# Designing a minibinder against a carrier domain

How can a binder cover exposed hydrophobic side chains while satisfying the carboxylates beside them? This is the problem posed by a site on a carrier domain-containing protein from Pseudomonadota, approached here with a 94-residue minibinder. All structures and binding outcomes described are computed, not measured.

Target sequence: MNETIRDLLAKFGALPVTMDQIADDADLYAAGLSSFASVQLMLGIEDAFDIEFPDNLLNRKSFASIVAIEKTVGMILDSRKVA

Starting binder: SPLPGETPEEERERTKGRLLIILRALKNHIKRAFREVREEFRSGEITRREARRKIREIKERERLVLGMARRRARNIDNEEIKRLIREVEELLNQ

Backbone model:
Amino acid sequence: MNETIRDLLAKFGALPVTMDQIADDADLYAAGLSSFASVQLMLGIEDAFDIEFPDNLLNRKSFASIVAIEKTVGMILDSRKVA
Amino acid sequence: SPLPGETPEEERERTKGRLLIILRALKNHIKRAFREVREEFRSGEITRREARRKIREIKERERLVLGMARRRARNIDNEEIKRLIREVEELLNQ
């Protein structure tokens, strides 16, 4: 999960630093993630993990760090467990 | 992918709403990004070669985003979405 998210950040995040300079808990908006870049990142994450973000998880908190993204993706994947 | 408890029709309606927002934002973003590069060139901050490179990079990146939107629009029969996709494509081919 972590490597995939870092690859997507490199592709869509438009960050001024390399991915090895970003800690998992670093604030991505402070690192330069724009609102539009976060939309592009969201689309990439949806395709990579075969998920769709529900509206209540499409917020800045969900994309605030790599850890937040991992947590949010994990929550969505867990919600799809067989009933 | 449908959300838990969502019918296929509800999924399509949600996807349609999201696509309209995304495509309008993408169109405006591309226009602004091109305008900013042109202003950097006009002000002397970058050379003509650097400006052409920046435009090419914007086009390449935003073509990927358009592709992601097209995949989501595959099962959506909506004229505004079709029009927005054509408009974005035209911006990226100029």
């Amino acid at each position: 999960m972590n490597e995939t998210i870092r690859d997507l950040l490199a592709k869509f995040g438009a960050l001024p630093v390399t991915m090895d300079q970003i800690a998992d808990d670093a604030d991505l908006y402070a690192a330069g993630l724009s609102s539009f870049a976060s939309v592009q990142l969201m689309l990439g994450i949806e395709d990579a993990f075969d998920i769709e973000f529900p509206d209540n998880l499409l917020n800045r908190k969900s994309f605030a760090s790599i850890v937040a993204i991992e947590k949010t993706v994990g929550m969505i994947l867990d919600s799809r467990k067989v009933a | 992918s449908p959300l838990p408890g969502e019918t296929p029709e509800e999924e399509r309606e949600r996807t349609k709403g999201r696509l309209l927002i995304i495509l309008r934002a993408l169109k405006n973003h591309i226009k602004r990004a091109f305008r900013e590069v042109r202003e950097e060139f006009r002000s002397g901050e970058i050379t003509r070669r650097e400006a052409r490179r920046k435009i090419r990079e914007i086009k390449e990146r935003e073509r990927l985003v358009l592709g992601m939107a097209r995949r989501r629009a595959r099962n959506i029969d909506n004229e505004e979405i079709k029009r927005l996709i054509r408009e974005v494509e035209e911006l990226l081919n100029q």

Initially, binder helix 1 lies against target Phe36 and Leu43, and helix 2 against target Phe12 and Leu43. Binder arginines pair with target Glu46, Asp47 and Glu52. Substitutions always refer to the binder, and each design is compared with the template, meaning the best design so far.

## Design 1: p.His29Trp and p.Arg71His

Together, p.His29Trp and p.Arg71His are predicted to weaken binding greatly. In the template, His29 on helix 1 touches target Phe36, and Arg71 on helix 2 pairs with target Asp47. The variant cannot be placed reliably, so neither added bulk nor lost charge can be singled out.

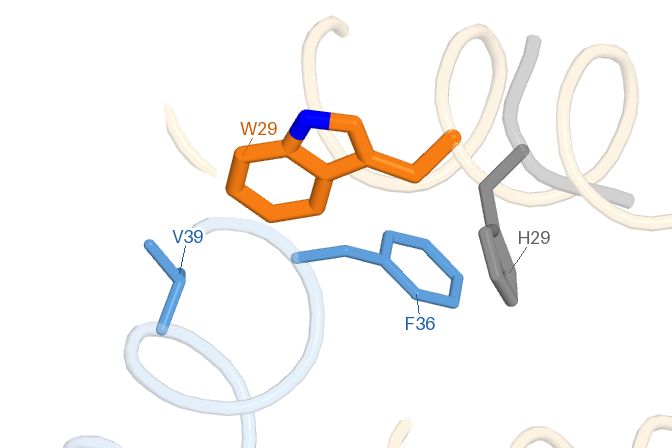
The p.His29Trp site near target Phe36 and Val39, with the old side chain gray, the new one orange and target residues blue. Only one of the repeated predictions is pictured each time, with dashes for its possible hydrogen bonds; the discussion ignores those that don't recur across predictions.

## Design 2: p.Leu3Tyr

With p.Leu3Tyr, the binder is predicted to bind more tightly. Leucine in its N-terminal loop rests on target Pro54, whereas tyrosine hydrogen-bonds to the backbone and side chain of target Asp55. Binder Pro2 also settles against target Glu52 and Pro54, suggesting a better anchored loop. This becomes the template.

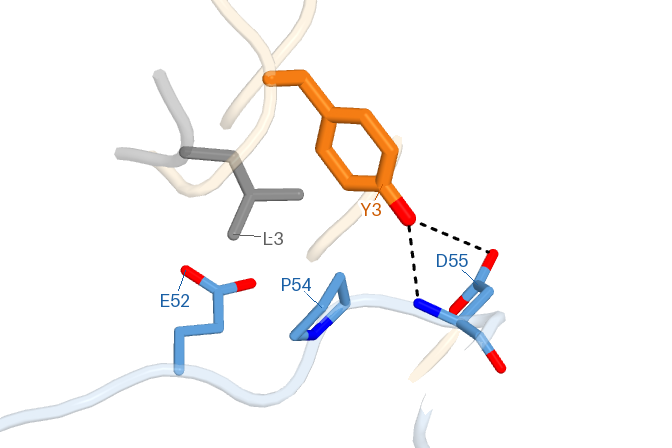
Substitution p.Leu3Tyr beside target Glu52, Pro54 and Asp55.

## Design 3: p.Ala25Ser and p.Glu62Leu

Combining p.Ala25Ser with p.Glu62Leu is expected to reduce affinity sharply. On helix 1, serine largely loses alanine's contact with target Phe36. On helix 2, leucine packs against that ring, which glutamate only grazes. The new packing apparently fails to compensate, although either substitution could be responsible.

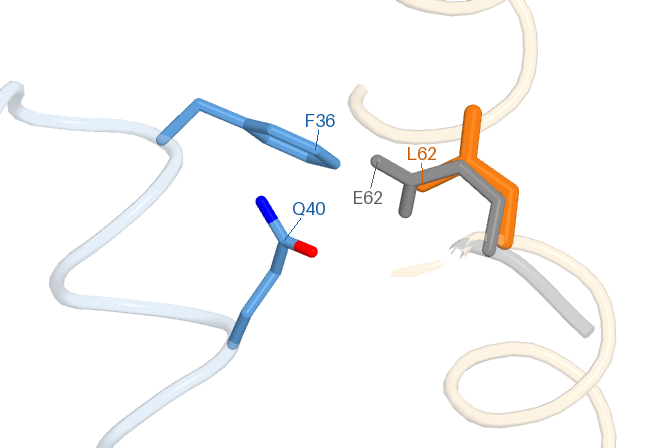
Substitution p.Glu62Leu near target Phe36 and Gln40.

## Design 4: p.Tyr3Ile

The p.Tyr3Ile variant is predicted to bind more weakly. Both hydrogen bonds to target Asp55 disappear, and isoleucine finds no lasting partner. Like leucine, it has no polar side-chain group, which supports the idea that tyrosine helps through hydrogen bonding.

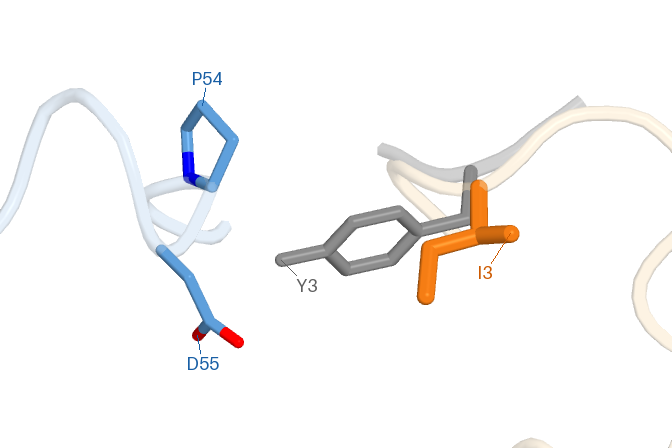
Substitution p.Tyr3Ile beside target Pro54 and Asp55.

## Design 5: p.Glu11Ala, p.Leu26Asn and p.Glu62Asp

Introducing p.Glu11Ala, p.Leu26Asn and p.Glu62Asp leaves predicted affinity essentially unchanged. On helix 1, alanine removes a negative charge near target Glu52, and asparagine keeps leucine's contact with target Phe36. Binder Asp62 and Arg61 gain hydrogen bonds to target Gln40, but binder Ala25 leaves target Phe36. Gains and losses may cancel, and the template stays.

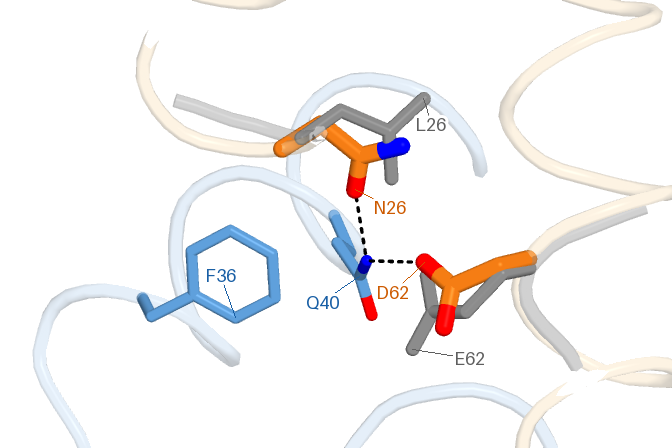
Substitutions p.Leu26Asn and p.Glu62Asp with target Phe36 and Gln40.

## Design 6: p.Ser1Val, p.His29Arg and p.Glu62Tyr

The combination of p.Ser1Val, p.His29Arg and p.Glu62Tyr is predicted to weaken binding severely. Of the replaced binder residues, only His29 makes substantial contact, with target Phe36. That makes it a suspect, but no dependable model of the new complex is available to explain the loss.

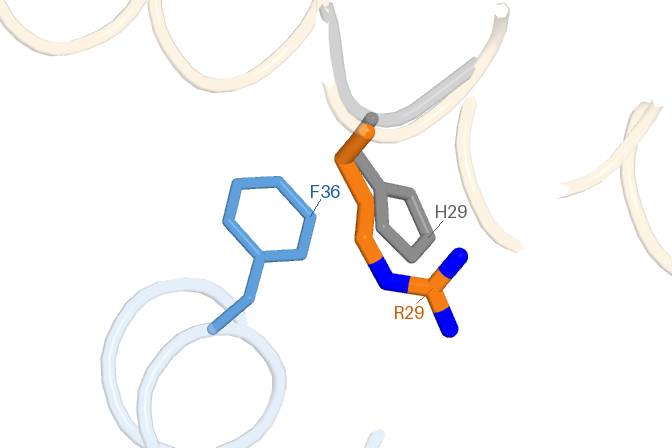
Substitution p.His29Arg near target Phe36, overlaid on the template's pose.

## Design 7: p.Pro2Leu, p.Ile22Tyr and p.Arg71Tyr

A binder carrying p.Pro2Leu, p.Ile22Tyr and p.Arg71Tyr is predicted to bind far more weakly. The template's Pro2 meets target Glu52 and Pro54, its Ile22 on helix 1 meets target Leu43, and its Arg71 pairs with target Asp47. Three regions change at once and the variant's placement is uncertain, leaving the cause unresolved.

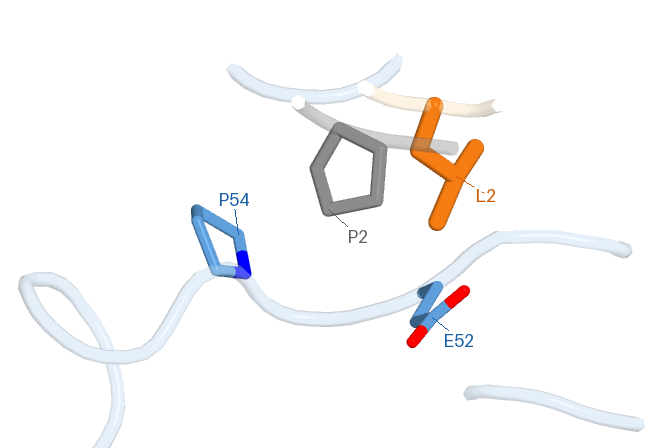
Substitution p.Pro2Leu near target Glu52 and Pro54, overlaid on the template's pose.

## Design 8: p.Met68Glu

On its own, p.Met68Glu is expected to reduce affinity greatly. Methionine on helix 2 nestles among target Phe12, Leu43, Gly44 and Asp47. No reliable arrangement emerges for glutamate, which would probably have to shed water in a largely nonpolar spot while facing another carboxylate.

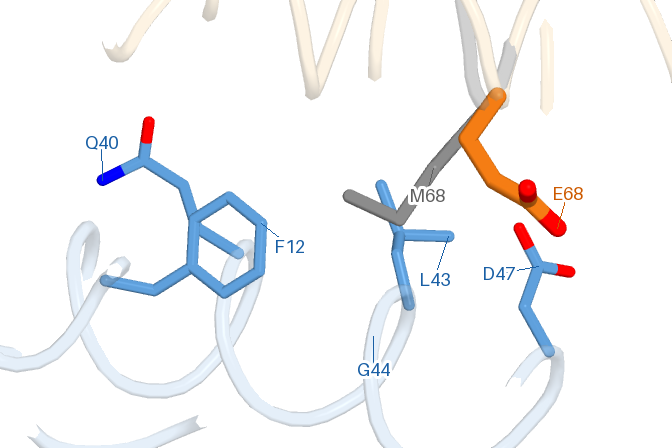
Substitution p.Met68Glu among target Phe12, Leu43, Gly44 and Asp47, overlaid on the template's pose.

## Design 9: p.Pro2Thr and p.Leu64Val

Pairing p.Pro2Thr with p.Leu64Val is predicted to weaken binding. Threonine still touches target Pro54 and trades packing on target Glu52 for a hydrogen bond to its backbone. Valine on helix 2 keeps contact with target Phe12, and binder Glu62 gains a hydrogen bond to target Gln40. These contacts do not explain the decline.

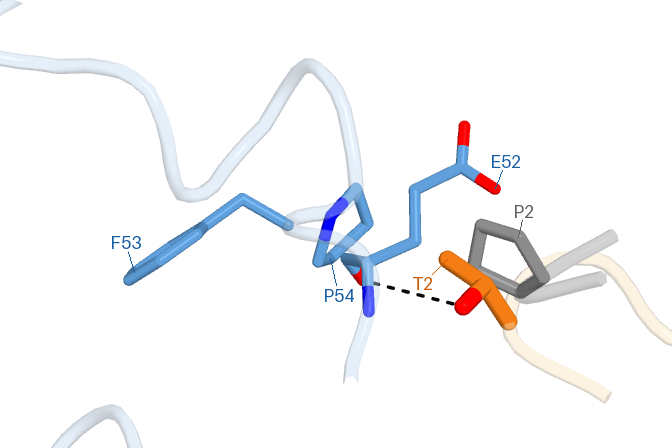
Substitution p.Pro2Thr beside target Glu52, Phe53 and Pro54.

## Design 10: p.Arg18Phe, p.Arg71Lys and p.Arg72Glu

With p.Arg18Phe, p.Arg71Lys and p.Arg72Glu, the binder is predicted to bind much more weakly. The template's Arg18, on helix 1, forms salt bridges with target Glu46 and Glu52, and its Arg72, on helix 2, with target Glu46 and Asp47. The new geometry is uncertain, but removing one positive charge and reversing another plausibly spoils the match to this acidic surface.

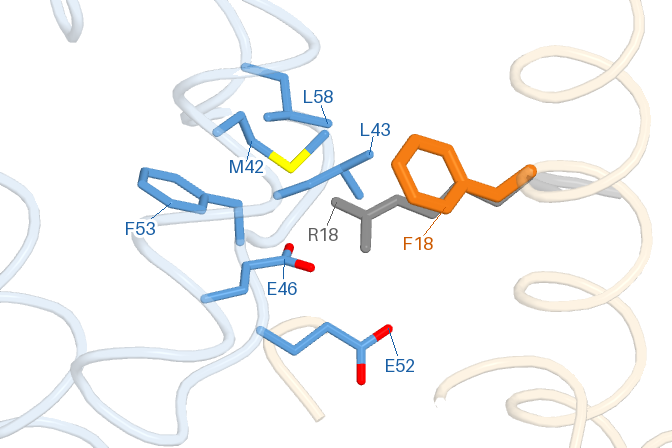
Substitution p.Arg18Phe near target Glu46, Glu52 and Phe53, overlaid on the template's pose.

## Design 11: p.Glu11Arg and p.Arg71Asn

Together, p.Glu11Arg and p.Arg71Asn are expected to enhance affinity. Arginine turns a like-charge encounter with target Glu52 into a salt bridge, while binder Arg18 switches from that glutamate to target Asp55. Asparagine gives up the bridge to target Asp47. The charge reversal may outweigh this loss, though it is not tested alone. Both substitutions enter the template.

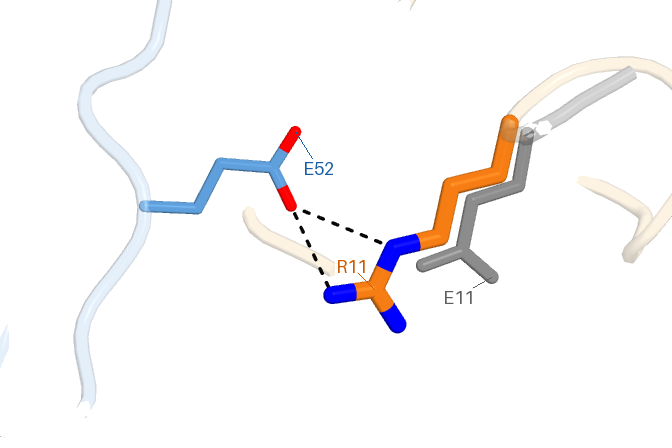
Substitution p.Glu11Arg beside target Glu52.

## Design 12: p.Met68Tyr

Substitution p.Met68Tyr is predicted to weaken binding markedly. Tyrosine touches the same target residues as methionine, but binder Arg72 loses its packing and backbone hydrogen bond with target Leu43, along with its bridge to target Asp47. The rigid ring seems to fit only at its neighbor's expense.

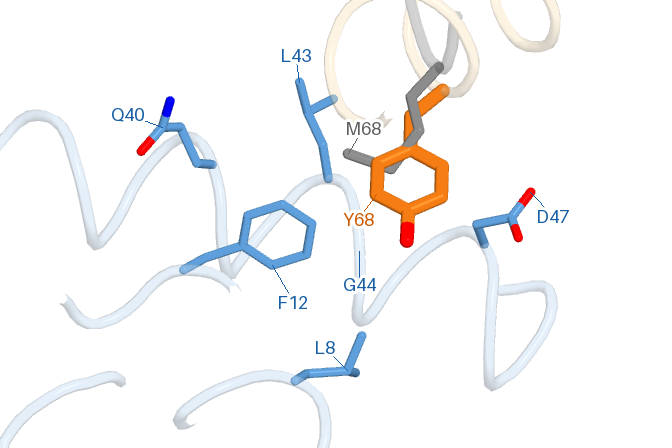
Substitution p.Met68Tyr among target Phe12, Leu43, Gly44 and Asp47.

## Design 13: p.Leu26Gln, p.His29Tyr and p.Ala69Leu

Combining p.Leu26Gln, p.His29Tyr and p.Ala69Leu is predicted to strengthen binding. Glutamine and tyrosine preserve their predecessors' contacts with target Phe36, while leucine on helix 2 reaches target Leu43, where alanine makes no lasting contact. Fuller hydrophobic coverage is a plausible reason, but the credit cannot be divided. All three join the template.

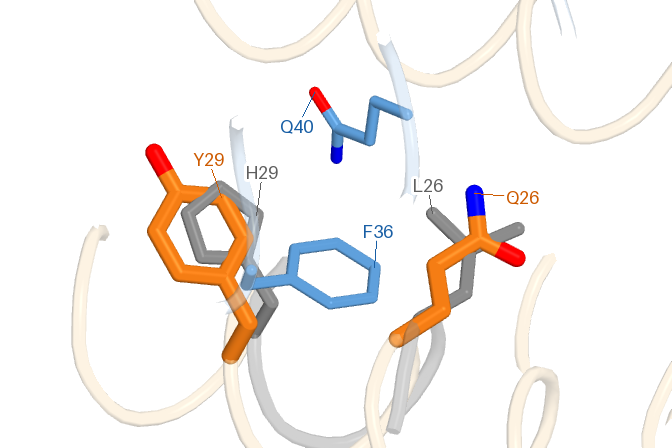
Substitutions p.His29Tyr and p.Leu26Gln with target Phe36 and Gln40.

## Design 14: p.Arg61Pro, p.Leu64Val and p.Met68Arg

The set p.Arg61Pro, p.Leu64Val and p.Met68Arg is expected to reduce affinity steeply. Proline and valine still touch target Phe12. The new arginine pairs with target Asp47 but loses methionine's contacts with target Phe12 and Gly44, and binder Arg18 releases target Phe53 and Asp55. Proline may also distort helix 2.

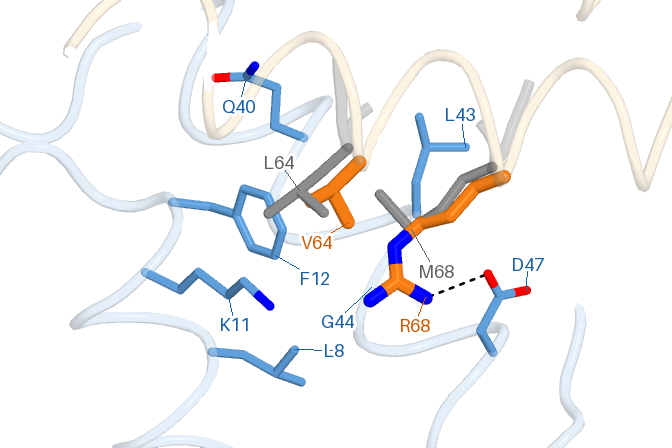
Substitutions p.Met68Arg and p.Leu64Val near target Phe12, Leu43 and Asp47.

## Design 15: p.Glu62Asp

The p.Glu62Asp variant is predicted to bind about as tightly as the template, which is retained. Glutamate by now hydrogen-bonds to target Gln40, and the shorter aspartate does likewise. Binder Arg61 gains contacts with target Gln40 and the backbone of target Lys11, without evident benefit.

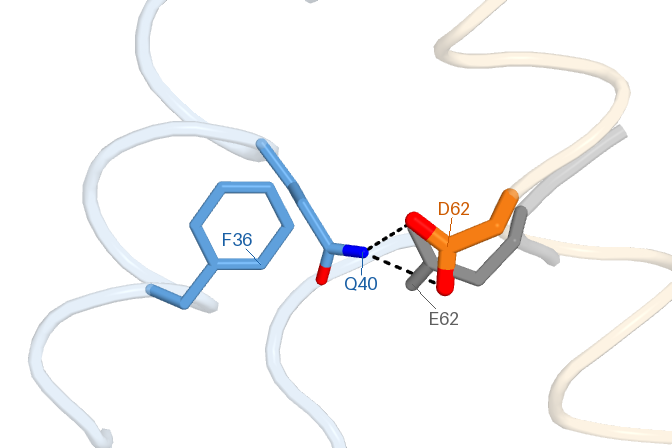
Substitution p.Glu62Asp near target Phe36 and Gln40.

## Design 16: p.Arg11Asp and p.Arg72Ser

Introducing p.Arg11Asp and p.Arg72Ser is predicted to weaken binding greatly. Aspartate puts a negative charge back beside target Glu52, and serine loses arginine's hold on target Leu43, Glu46 and Asp47. Binder Arg18 shifts from target Phe53 and Asp55 to Glu52. Poorer charge complementarity is the likely shared cause.

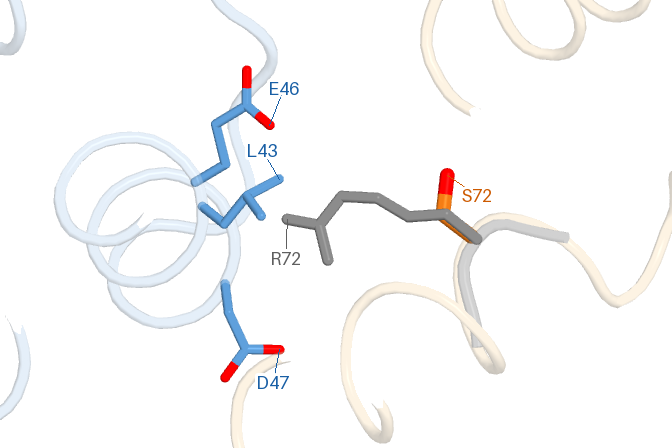
Substitution p.Arg72Ser beside target Leu43, Glu46 and Asp47.

## Design 17: p.Tyr29Asp

With p.Tyr29Asp, the binder is predicted to bind more weakly. Both side chains touch target Phe36, but a small, strongly hydrated carboxylate is presumably a poorer partner for a phenyl ring than tyrosine's broad surface. A contact can persist while its quality falls.

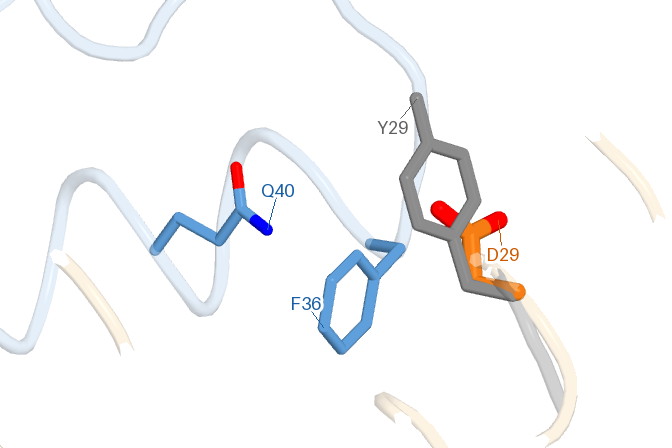
Substitution p.Tyr29Asp near target Phe36 and Gln40.

## Design 18: p.Glu62Asn and p.Met68Arg

Together, p.Glu62Asn and p.Met68Arg are expected to reduce affinity sharply. Asparagine loses the hydrogen bond to target Gln40. Arginine pairs with target Asp47 but no longer packs against target Leu43, and binder Arg18 again trades target Phe53 and Asp55 for Glu52. The new salt bridge appears insufficient to repay these losses.

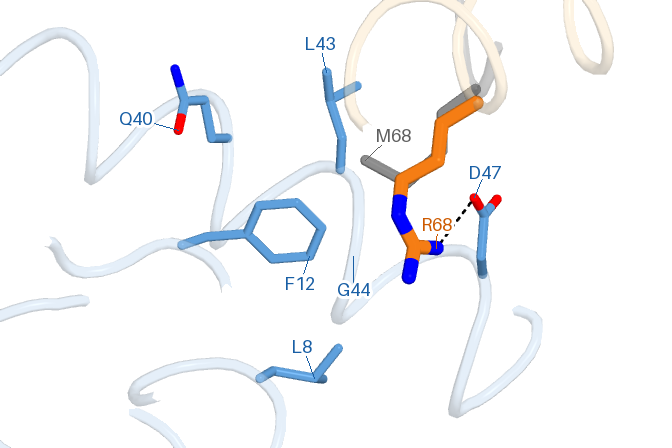
Substitution p.Met68Arg among target Phe12, Leu43, Gly44 and Asp47.

## The final design

Design 13 is the best overall and is predicted to bind far more tightly than the starting binder, with a confidently modelled interface. It carries p.Leu3Tyr, p.Glu11Arg, p.Leu26Gln, p.His29Tyr, p.Ala69Leu and p.Arg71Asn.

Final sequence: SPYPGETPEERRERTKGRLLIILRAQKNYIKRAFREVREEFRSGEITRREARRKIREIKERERLVLGMLRNRARNIDNEEIKRLIREVEELLNQ

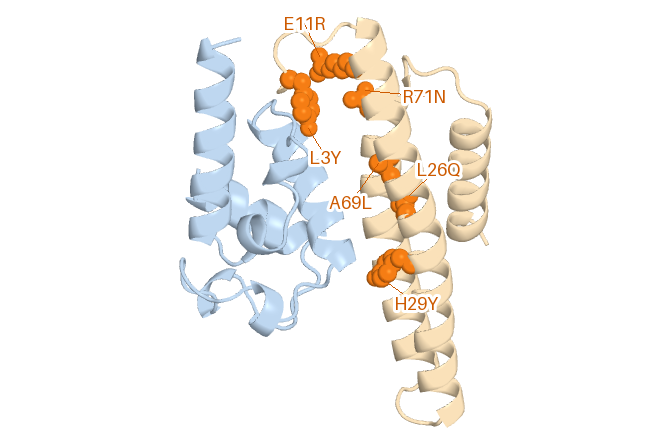
The final complex, with the target pale blue, the binder pale orange and side chains that differ from the start as orange spheres.

## What this target wants from a binder

At the center, the predictions favor a flexible, nonpolar methionine at binder position 68, against target Phe12, Leu43 and Gly44, supported by binder Ile22, Leu64, Val65 and Leu69. Binder Ala25, Gln26 and Tyr29 cover target Phe36, with tyrosine preferred over aspartate at position 29.

Around this patch, they favor arginines at binder positions 11, 14, 18 and 72, facing target Glu46, Asp47, Glu52 and Asp55, whereas binder Arg71 appears dispensable. A hydrogen-bonding tyrosine suits binder position 3, and either acidic residue at position 62 can engage target Gln40.

The predictions argue against charged or bulky aromatic residues at binder position 68, acids facing the target's carboxylates, and new salt bridges gained at the cost of central packing.